The target is a chaperonin, or possibly one domain of it. Its site centres on a helix that carries both acidic and hydrophobic side chains, with strands and loops nearby.

Target sequence: MTENTNNDSSVQVDEKMIIDDIQKALKFEFTRDILIKPLPVEYVEKEITEPVATGKKDKDGVDKYDTKTEVKKVPTTFRKGIVLAIPSGYEWQDKNNHPEVGDTIAFPAKAAAYFDLFKDSQLVNPYNVVAFIKKSKA

The starting design is a helical minibinder of 82 residues: SNFNLRAKKPKIKAFGKSAVQDPERAVELAKELLREAAEASGSPDSPEVQRFKSFLLRILEALELKISDEALERFAEVIRNN

Folding the sequences together gives this model.
């Protein structure tokens, strides 16, 4: 009679294995697009110049205009996201150097579609990936 | 513990898959599993059954993005009442 490796520890291991098995059996297989978690939108500053009426007229009676320049923050046209899943069987041009799960990809902001079956998830066609950064190794 | 989780593993997996794919069957499987757990422990109020109920709820939590809110509420009610 022996050690109390006891049912609680074995039960917890069995429970985790069962949950993992169920999740694996129900995992979506993406067929065309990369599943990502989008990173926050980034902004750039732009100078925007507009005409502004002065309320005055020139010697010919024509309204005078000045210019007003403002610096505004606008969203970048590209976004970044962390790869959560790669489409099954997708064949990269470079088989030795390509995005993988955990990497950060860059893509045109308008090329991403929301995948609202998962929270905070988007889909990006691999053709629209313009750059990637490999995840840091521990 | 008298309720043998390993012996019930196929039925528990079927419950999890059915919760996504066939909710009526998932309800049936949950009721069967809970009845079997209560019989094995001698009482539906036993600590063993309560732990098992928590485990079934954790399965649902792990799958919640794939299950409608209506179905999740239905399964939680079934688990609570059995």

All structures and effects on binding described here are computed predictions, and none has been measured.

At the start, the binder's first and third helices lie against the target helix. Binder Leu5, Ile12, Phe55, Ile59 and Leu63 cover a hydrophobic stripe made of target Ile18, Ile19, Ile22 and Leu26. Alongside it, salt bridges join binder Arg6 to target Asp14, binder Lys9 to target Asp21, and binder Arg51 and Arg58 to target Glu15. Each trial changes the best binder so far, called the baseline.

What is the likely effect of changing phenylalanine 55 to leucine and leucine 65 to valine? Likely a loss in predicted binding, so the baseline stays. Binder Phe55 rests against target Glu15, Ile18 and Ile19, while binder Leu65 only grazes target Phe118 and Lys119. The variant cannot be placed reliably on the target. Losing the aromatic ring is a plausible cause, but neither change is tested alone.

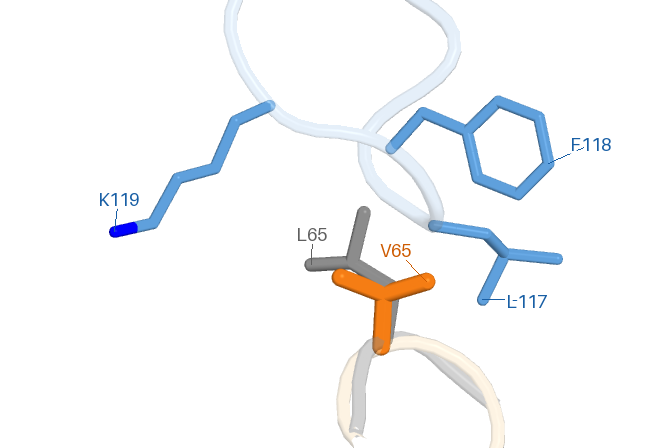
Leucine 65 to valine, overlaid on the earlier pose near target Leu117, Phe118 and Lys119, with the old side chain gray, the new one orange and target residues blue. Here and below, any dashes link polar atoms that lie close in one sampled model; some don't hold up in repeat predictions, and the text doesn't count them.

Could changing lysine 66 to glutamine give the binder a tighter hold? Yes, a tighter hold is predicted, and this becomes the baseline. The lysine lies against target Leu26, whereas the glutamine meets target Phe118. A neutral amide may suit these hydrophobic surroundings better than a positive charge.

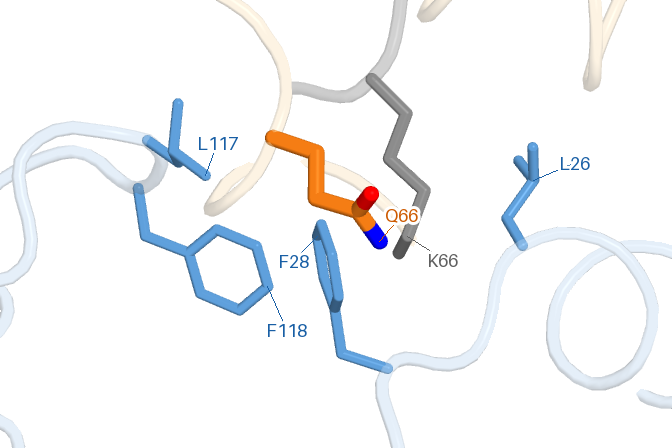
Lysine 66 to glutamine, with target Leu26, Phe28, Leu117 and Phe118.

Would the binder bind better or worse after changing arginine 58 to lysine? Neither: binding is expected to be similar, and the baseline stays. The arginine forms a salt bridge with target Glu15, while the lysine only brushes target Glu15 and Ile19. This particular bridge seems dispensable, perhaps because binder Arg51 pairs with the same glutamate.

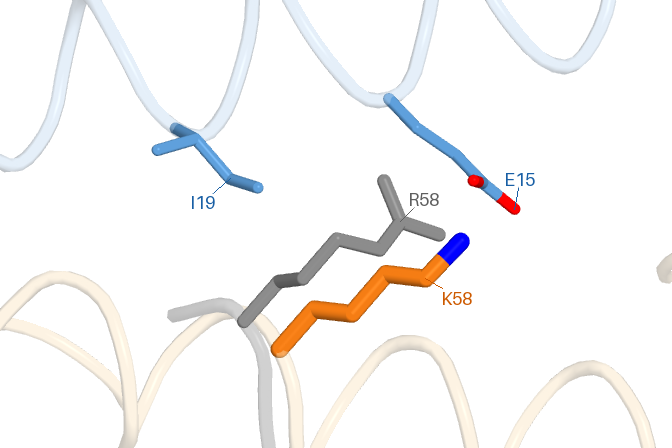
Arginine 58 to lysine, with target Glu15 and Ile19.

Is it favourable to change arginine 6 to leucine and phenylalanine 55 to tyrosine? No, the prediction is strongly unfavourable, and both are dropped. Leucine cannot reproduce the salt bridge from binder Arg6 to target Asp14, and tyrosine adds a polar hydroxyl to a ring seated against target Glu15, Ile18 and Ile19. Either could be costly, and no dependable complex emerges to tell them apart.

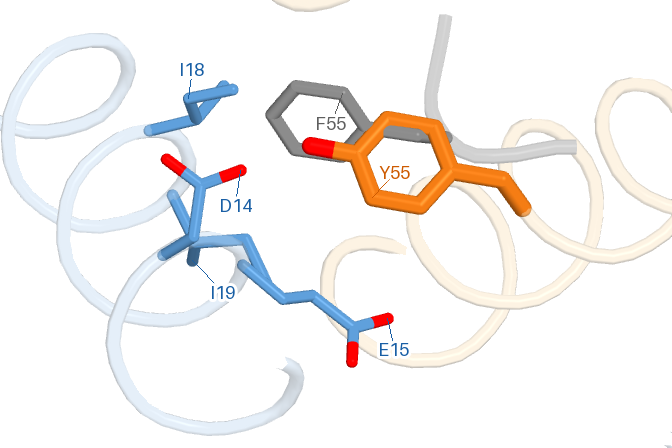
Phenylalanine 55 to tyrosine, with target Asp14, Glu15, Ile18 and Ile19.

Does the leucine 72 to asparagine variant bind more tightly or more loosely than the baseline? Neither; it is predicted to bind about as well and is not kept. Leu72, on the binder's fourth helix, just reaches target Lys119, and the asparagine makes no lasting contact. A position this peripheral probably has little to lose.

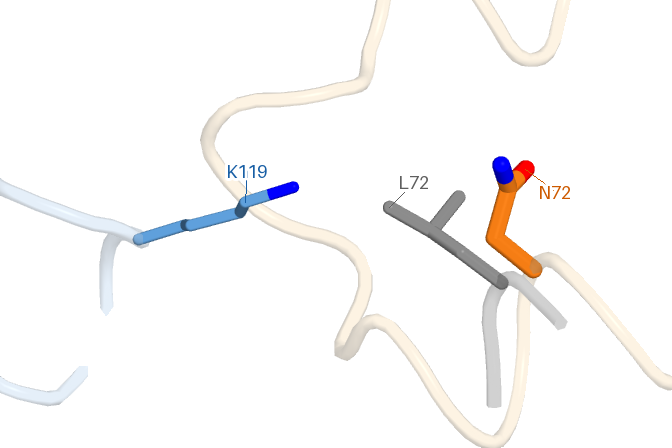
Leucine 72 to asparagine, with target Lys119.

Is changing glutamine 66 to methionine and leucine 72 to phenylalanine an improvement or a regression? A regression in predicted binding, so the baseline stands. Binder Met66 gives up target Phe118 for faint contact with target Leu26 and Leu84, and binder Phe72 finds no steady partner. Binder Leu65 also loses its packing against Phe118 and its backbone hydrogen bond with target Lys119, while binder Asp69 loses its salt bridge to that lysine. Together, the changes appear to loosen this whole edge.

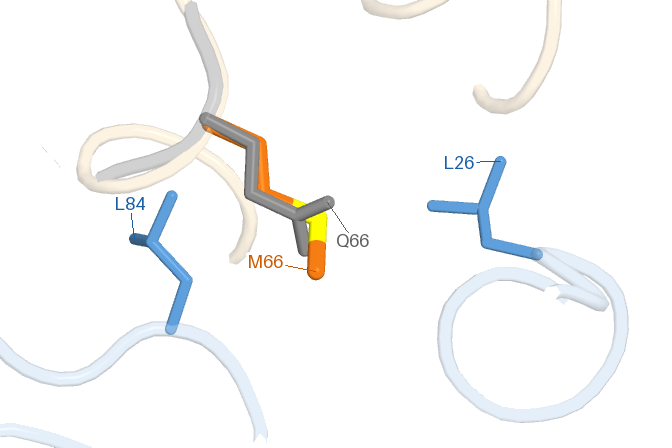
Glutamine 66 to methionine, with the old binder overlaid on the new pose near target Leu26 and Leu84.

What is the likely effect of changing arginine 6 to histidine and leucine 65 to phenylalanine? A loss in binding is predicted, and neither is kept. Histidine, shorter and mostly neutral, is a poor substitute in the salt bridge to target Asp14. Phenylalanine may crowd the spot where binder Leu65 meets target Phe118 and Lys119. Both explanations are tentative, since the variant's placement is uncertain.

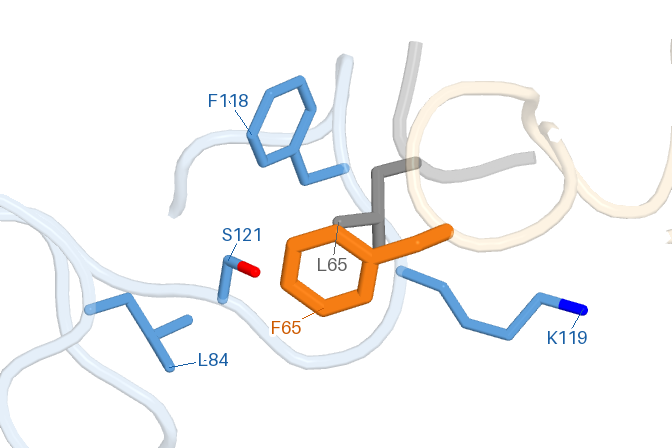
Leucine 65 to phenylalanine, with target Leu84, Phe118, Lys119 and Ser121.

Could changing glycine 16 to leucine tighten the hold? No, the modelled hold is far looser, and glycine stays. Gly16, on the binder's first helix, lies just within reach of target Ile22 and Leu26. With leucine there, no convincing complex forms. The absence of a side chain probably lets the helices approach closely, and added bulk would wedge them apart.

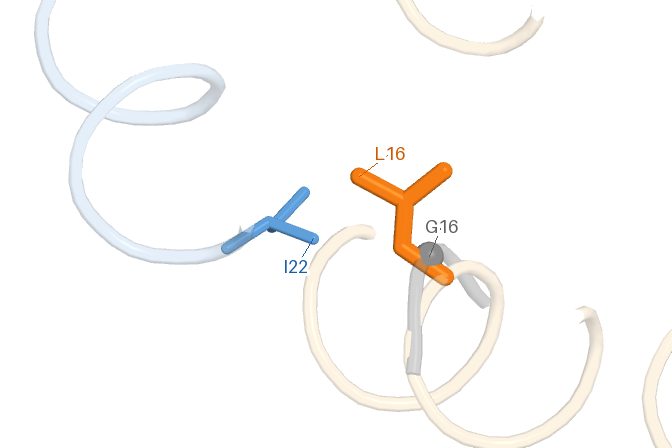
Glycine 16 to leucine, overlaid on the earlier pose near target Ile22.

Would binding be better or worse after changing isoleucine 59 to valine? Neither, it is expected to be similar, and the baseline is unchanged. Binder Ile59 nestles against target Ile19 and Ile22, which valine, one carbon smaller, only skims. Contacts from binder Lys17 to target Ala25 and binder Gln21 to target Leu26 also lapse. The contacts do not explain why this costs so little.

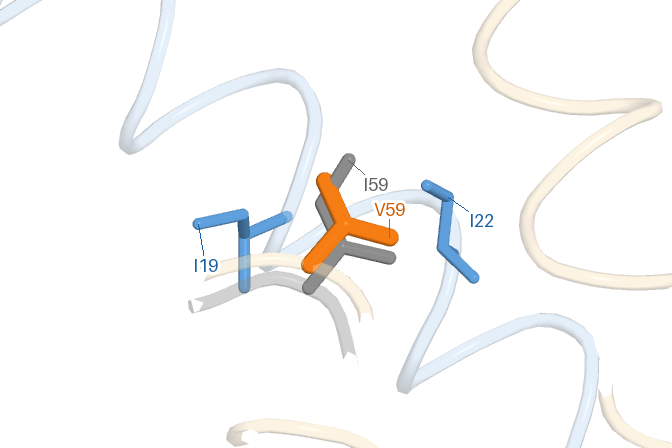
Isoleucine 59 to valine, with target Ile19 and Ile22.

Is it favourable to change lysine 9 to arginine and lysine 17 to isoleucine? Yes, the prediction is favourable, and both enter the baseline. Binder Arg9 preserves the contact with target Ile18 and the salt bridge to target Asp21, and adds target Met17. Binder Ile17 keeps target Ala25 and adds target Leu26. The first helix thus covers more hydrophobic surface, which may explain the gain, though the credit cannot be divided.

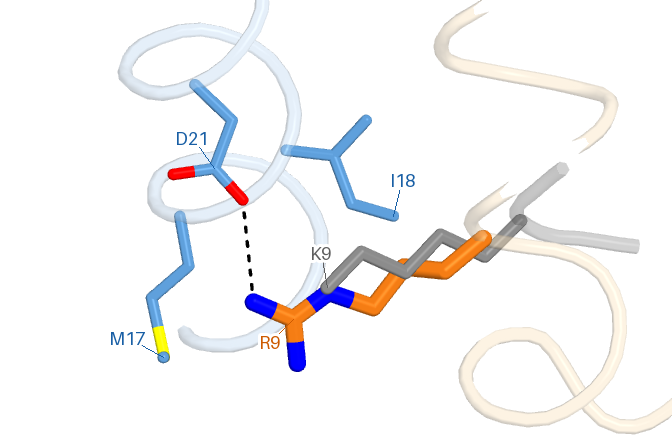
Lysine 9 to arginine, with target Met17, Ile18 and Asp21.

Does changing leucine 5 to phenylalanine and arginine 51 to threonine make binding tighter or looser? Much looser, by prediction, so both are discarded. Binder Leu5 fits against target Asp14, Glu15 and Ile18, where a rigid ring may be too large. Threonine cannot replace the salt bridge from binder Arg51 to Glu15. The variant has no trustworthy placement, and either change could be responsible.

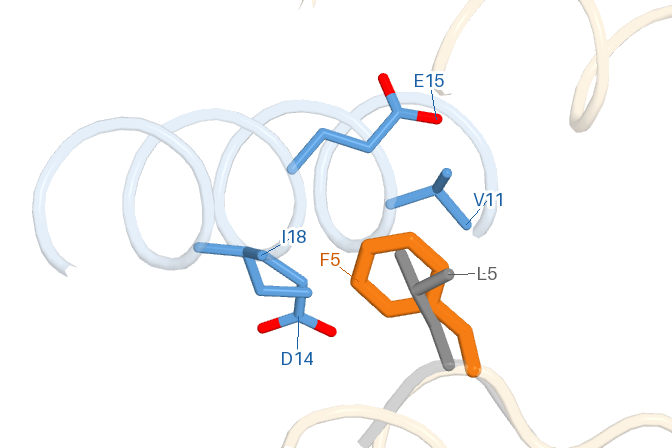
Leucine 5 to phenylalanine, overlaid on the earlier pose near target Val11, Asp14, Glu15 and Ile18.

Is the isoleucine 59 to histidine variant an improvement or a regression? A large regression in computed binding, and isoleucine stays. Its contacts with target Ile19 and Ile22 give way to a poorly defined complex. Since valine is tolerated here, the position seems to accept a smaller aliphatic group but not a polar ring facing the hydrophobic stripe.

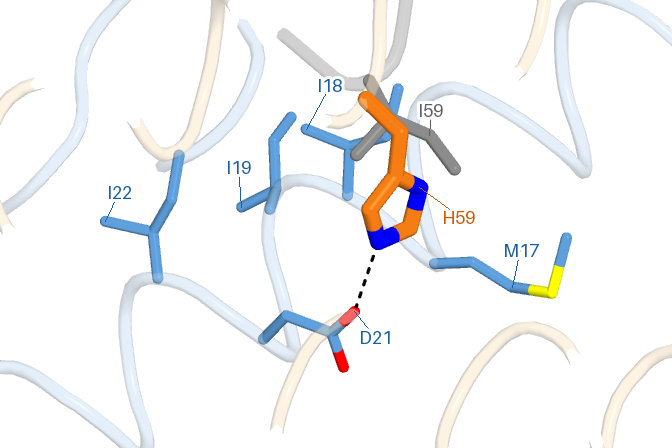
Isoleucine 59 to histidine, with target Ile18, Ile19, Ile22 and their neighbours.

What is the likely effect of changing lysine 13 to isoleucine? Likely a large gain in predicted binding, making this the new baseline. Like the lysine, binder Ile13 contacts target Asp21 and Ile22, but it also reaches Leu84 on a target strand. The binder shifts, bringing its Pro10 against target Lys37 and Ile82 and its Ala14 against target Val101. In exchange, binder Leu5 and Arg51 leave target Glu15, and binder Ile17 leaves target Leu26. A branched hydrophobic side chain appears to suit the junction of helix and strand.

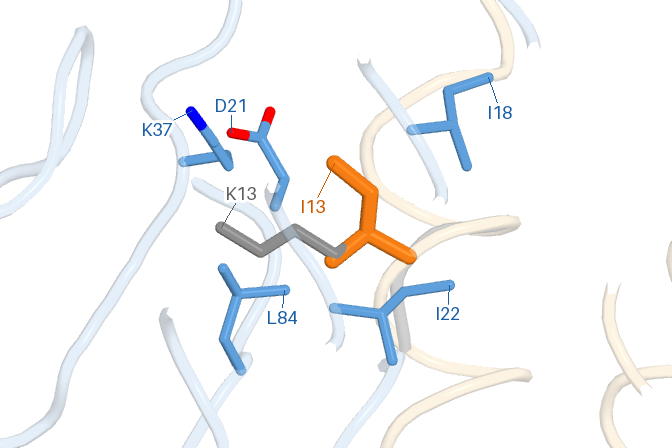
Lysine 13 to isoleucine, with the old binder overlaid on the new pose near target Asp21, Ile22 and Leu84.

Could changing proline 10 to glutamate give a tighter hold? No, a looser hold is predicted, and proline stays. The glutamate still touches target Lys37 and Ile82, but forms no salt bridge with the lysine. Elsewhere, hydrophobic contacts along the target helix are both gained and lost. An unpaired charge beside Ile82 may be the cost, although the contacts do not settle it.

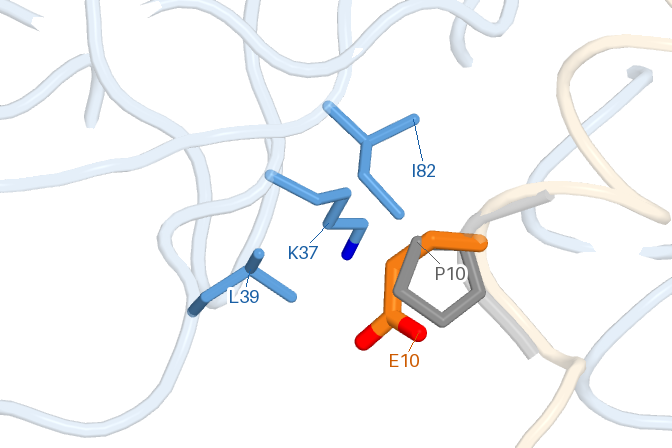
Proline 10 to glutamate, with target Lys37, Leu39 and Ile82.

Would the binder bind better or worse after changing isoleucine 13 to tyrosine and glutamine 21 to phenylalanine? Far worse, according to the prediction, so neither is kept. Binder Ile13 sits among target Asp21, Ile22 and Leu84, and binder Gln21 lies against target Leu26. The variant finds no clear bound position. Tyrosine may overfill the space that isoleucine occupies, but the other new ring could also interfere.

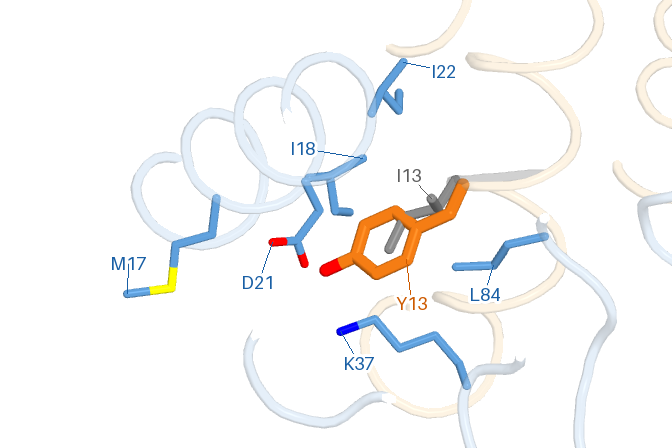
Isoleucine 13 to tyrosine, overlaid on the earlier pose near target Asp21, Ile22 and Leu84.

Is it favourable to change glutamate 24 to aspartate and arginine 58 to glutamate? It is predicted to be neutral, and the baseline stays. Binder position 24, on the second helix, has no stable target contact in either form. At binder position 58, a salt bridge with target Glu15 turns into two negative charges close together. New packing of binder Leu5, Phe55 and Ile59 against target Ile18, Ile19 and Ile22, respectively, may offset that. As with the earlier lysine, the bridge appears optional.

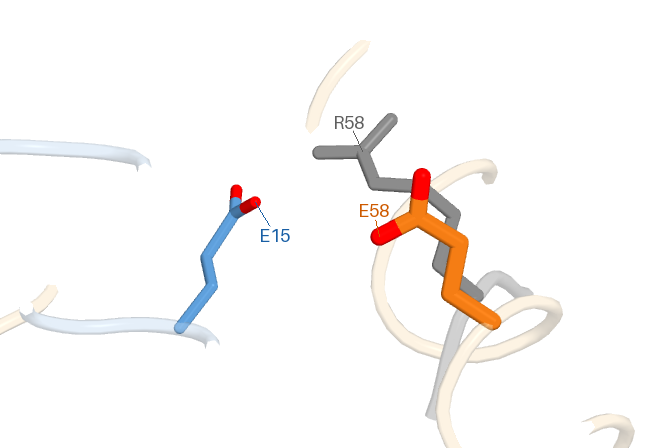
Arginine 58 to glutamate, with target Glu15.

Does changing isoleucine 17 to tryptophan and phenylalanine 55 to histidine make binding tighter or looser? Much looser in the model, and both are dropped. Binder Trp17 keeps target Ala25 but trades target Ile22 and Leu84 for Leu26, Ala85 and Val101. Binder His55 gains a hydrogen bond to target Glu15 but loses target Ile18. The new contacts apparently cannot replace the central hydrophobic packing, though each change's share is unknown.

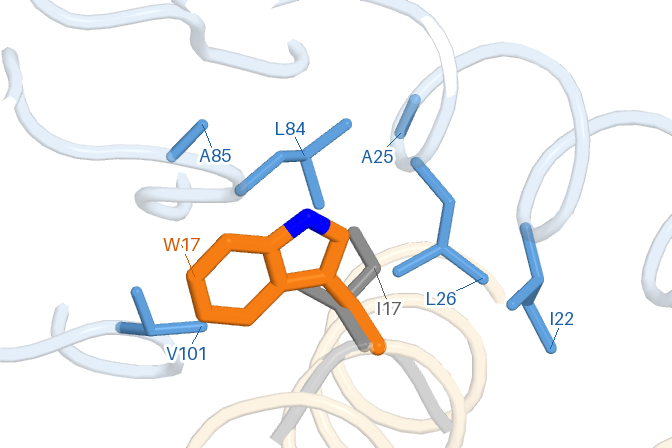
Isoleucine 17 to tryptophan, with target Ile22, Ala25, Leu26, Leu84, Ala85 and Val101.

The best design overall combines lysine 66 to glutamine, lysine 9 to arginine, lysine 17 to isoleucine and lysine 13 to isoleucine. It is predicted to bind far better than the start, with a confidently modelled interface.

Final sequence: SNFNLRAKRPKIIAFGISAVQDPERAVELAKELLREAAEASGSPDSPEVQRFKSFLLRILEALELQISDEALERFAEVIRNN

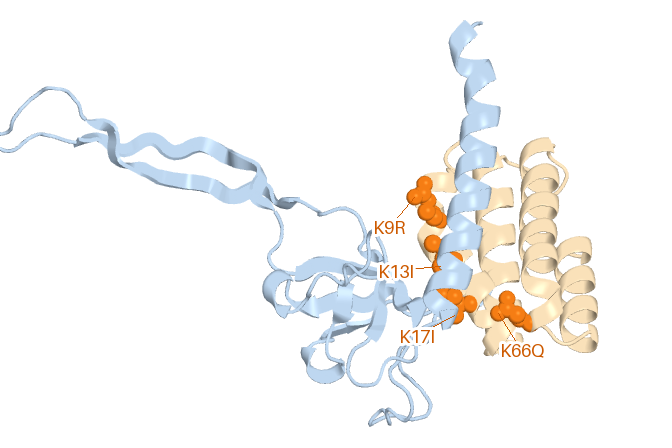
The final complex, with the target pale blue, the binder pale orange and side chains that differ from the start as orange spheres.

The predictions favour a binder that covers the target helix's hydrophobic stripe and reaches onto the adjoining strands. Isoleucines at binder positions 13 and 17 link target Ile22 and Leu84, with the clearest evidence at position 13. Compact binder Pro10 and Ala14 meet target Lys37, Ile82 and Val101, and glycine is favoured over leucine at binder position 16. On the binder's third helix, Phe55 covers target Ile18, Leu63 covers target Ile22, and position 59 takes isoleucine or valine. Every replacement of Phe55 fares worse, though always alongside another change.

Around this core, binder Arg6, Arg25 and Arg58 pair with target Asp14, Asp103 and Glu15, respectively, and the last pairing appears expendable. Glutamine is favoured over lysine at binder position 66, although it is not among the final contacts. The predictions argue against bulk at binder position 16, a polar ring at 59 and a negative charge at 10. Less certainly, because those changes come in pairs, they also discourage large aromatic side chains at 5, 13 and 17 and the removal of Arg6.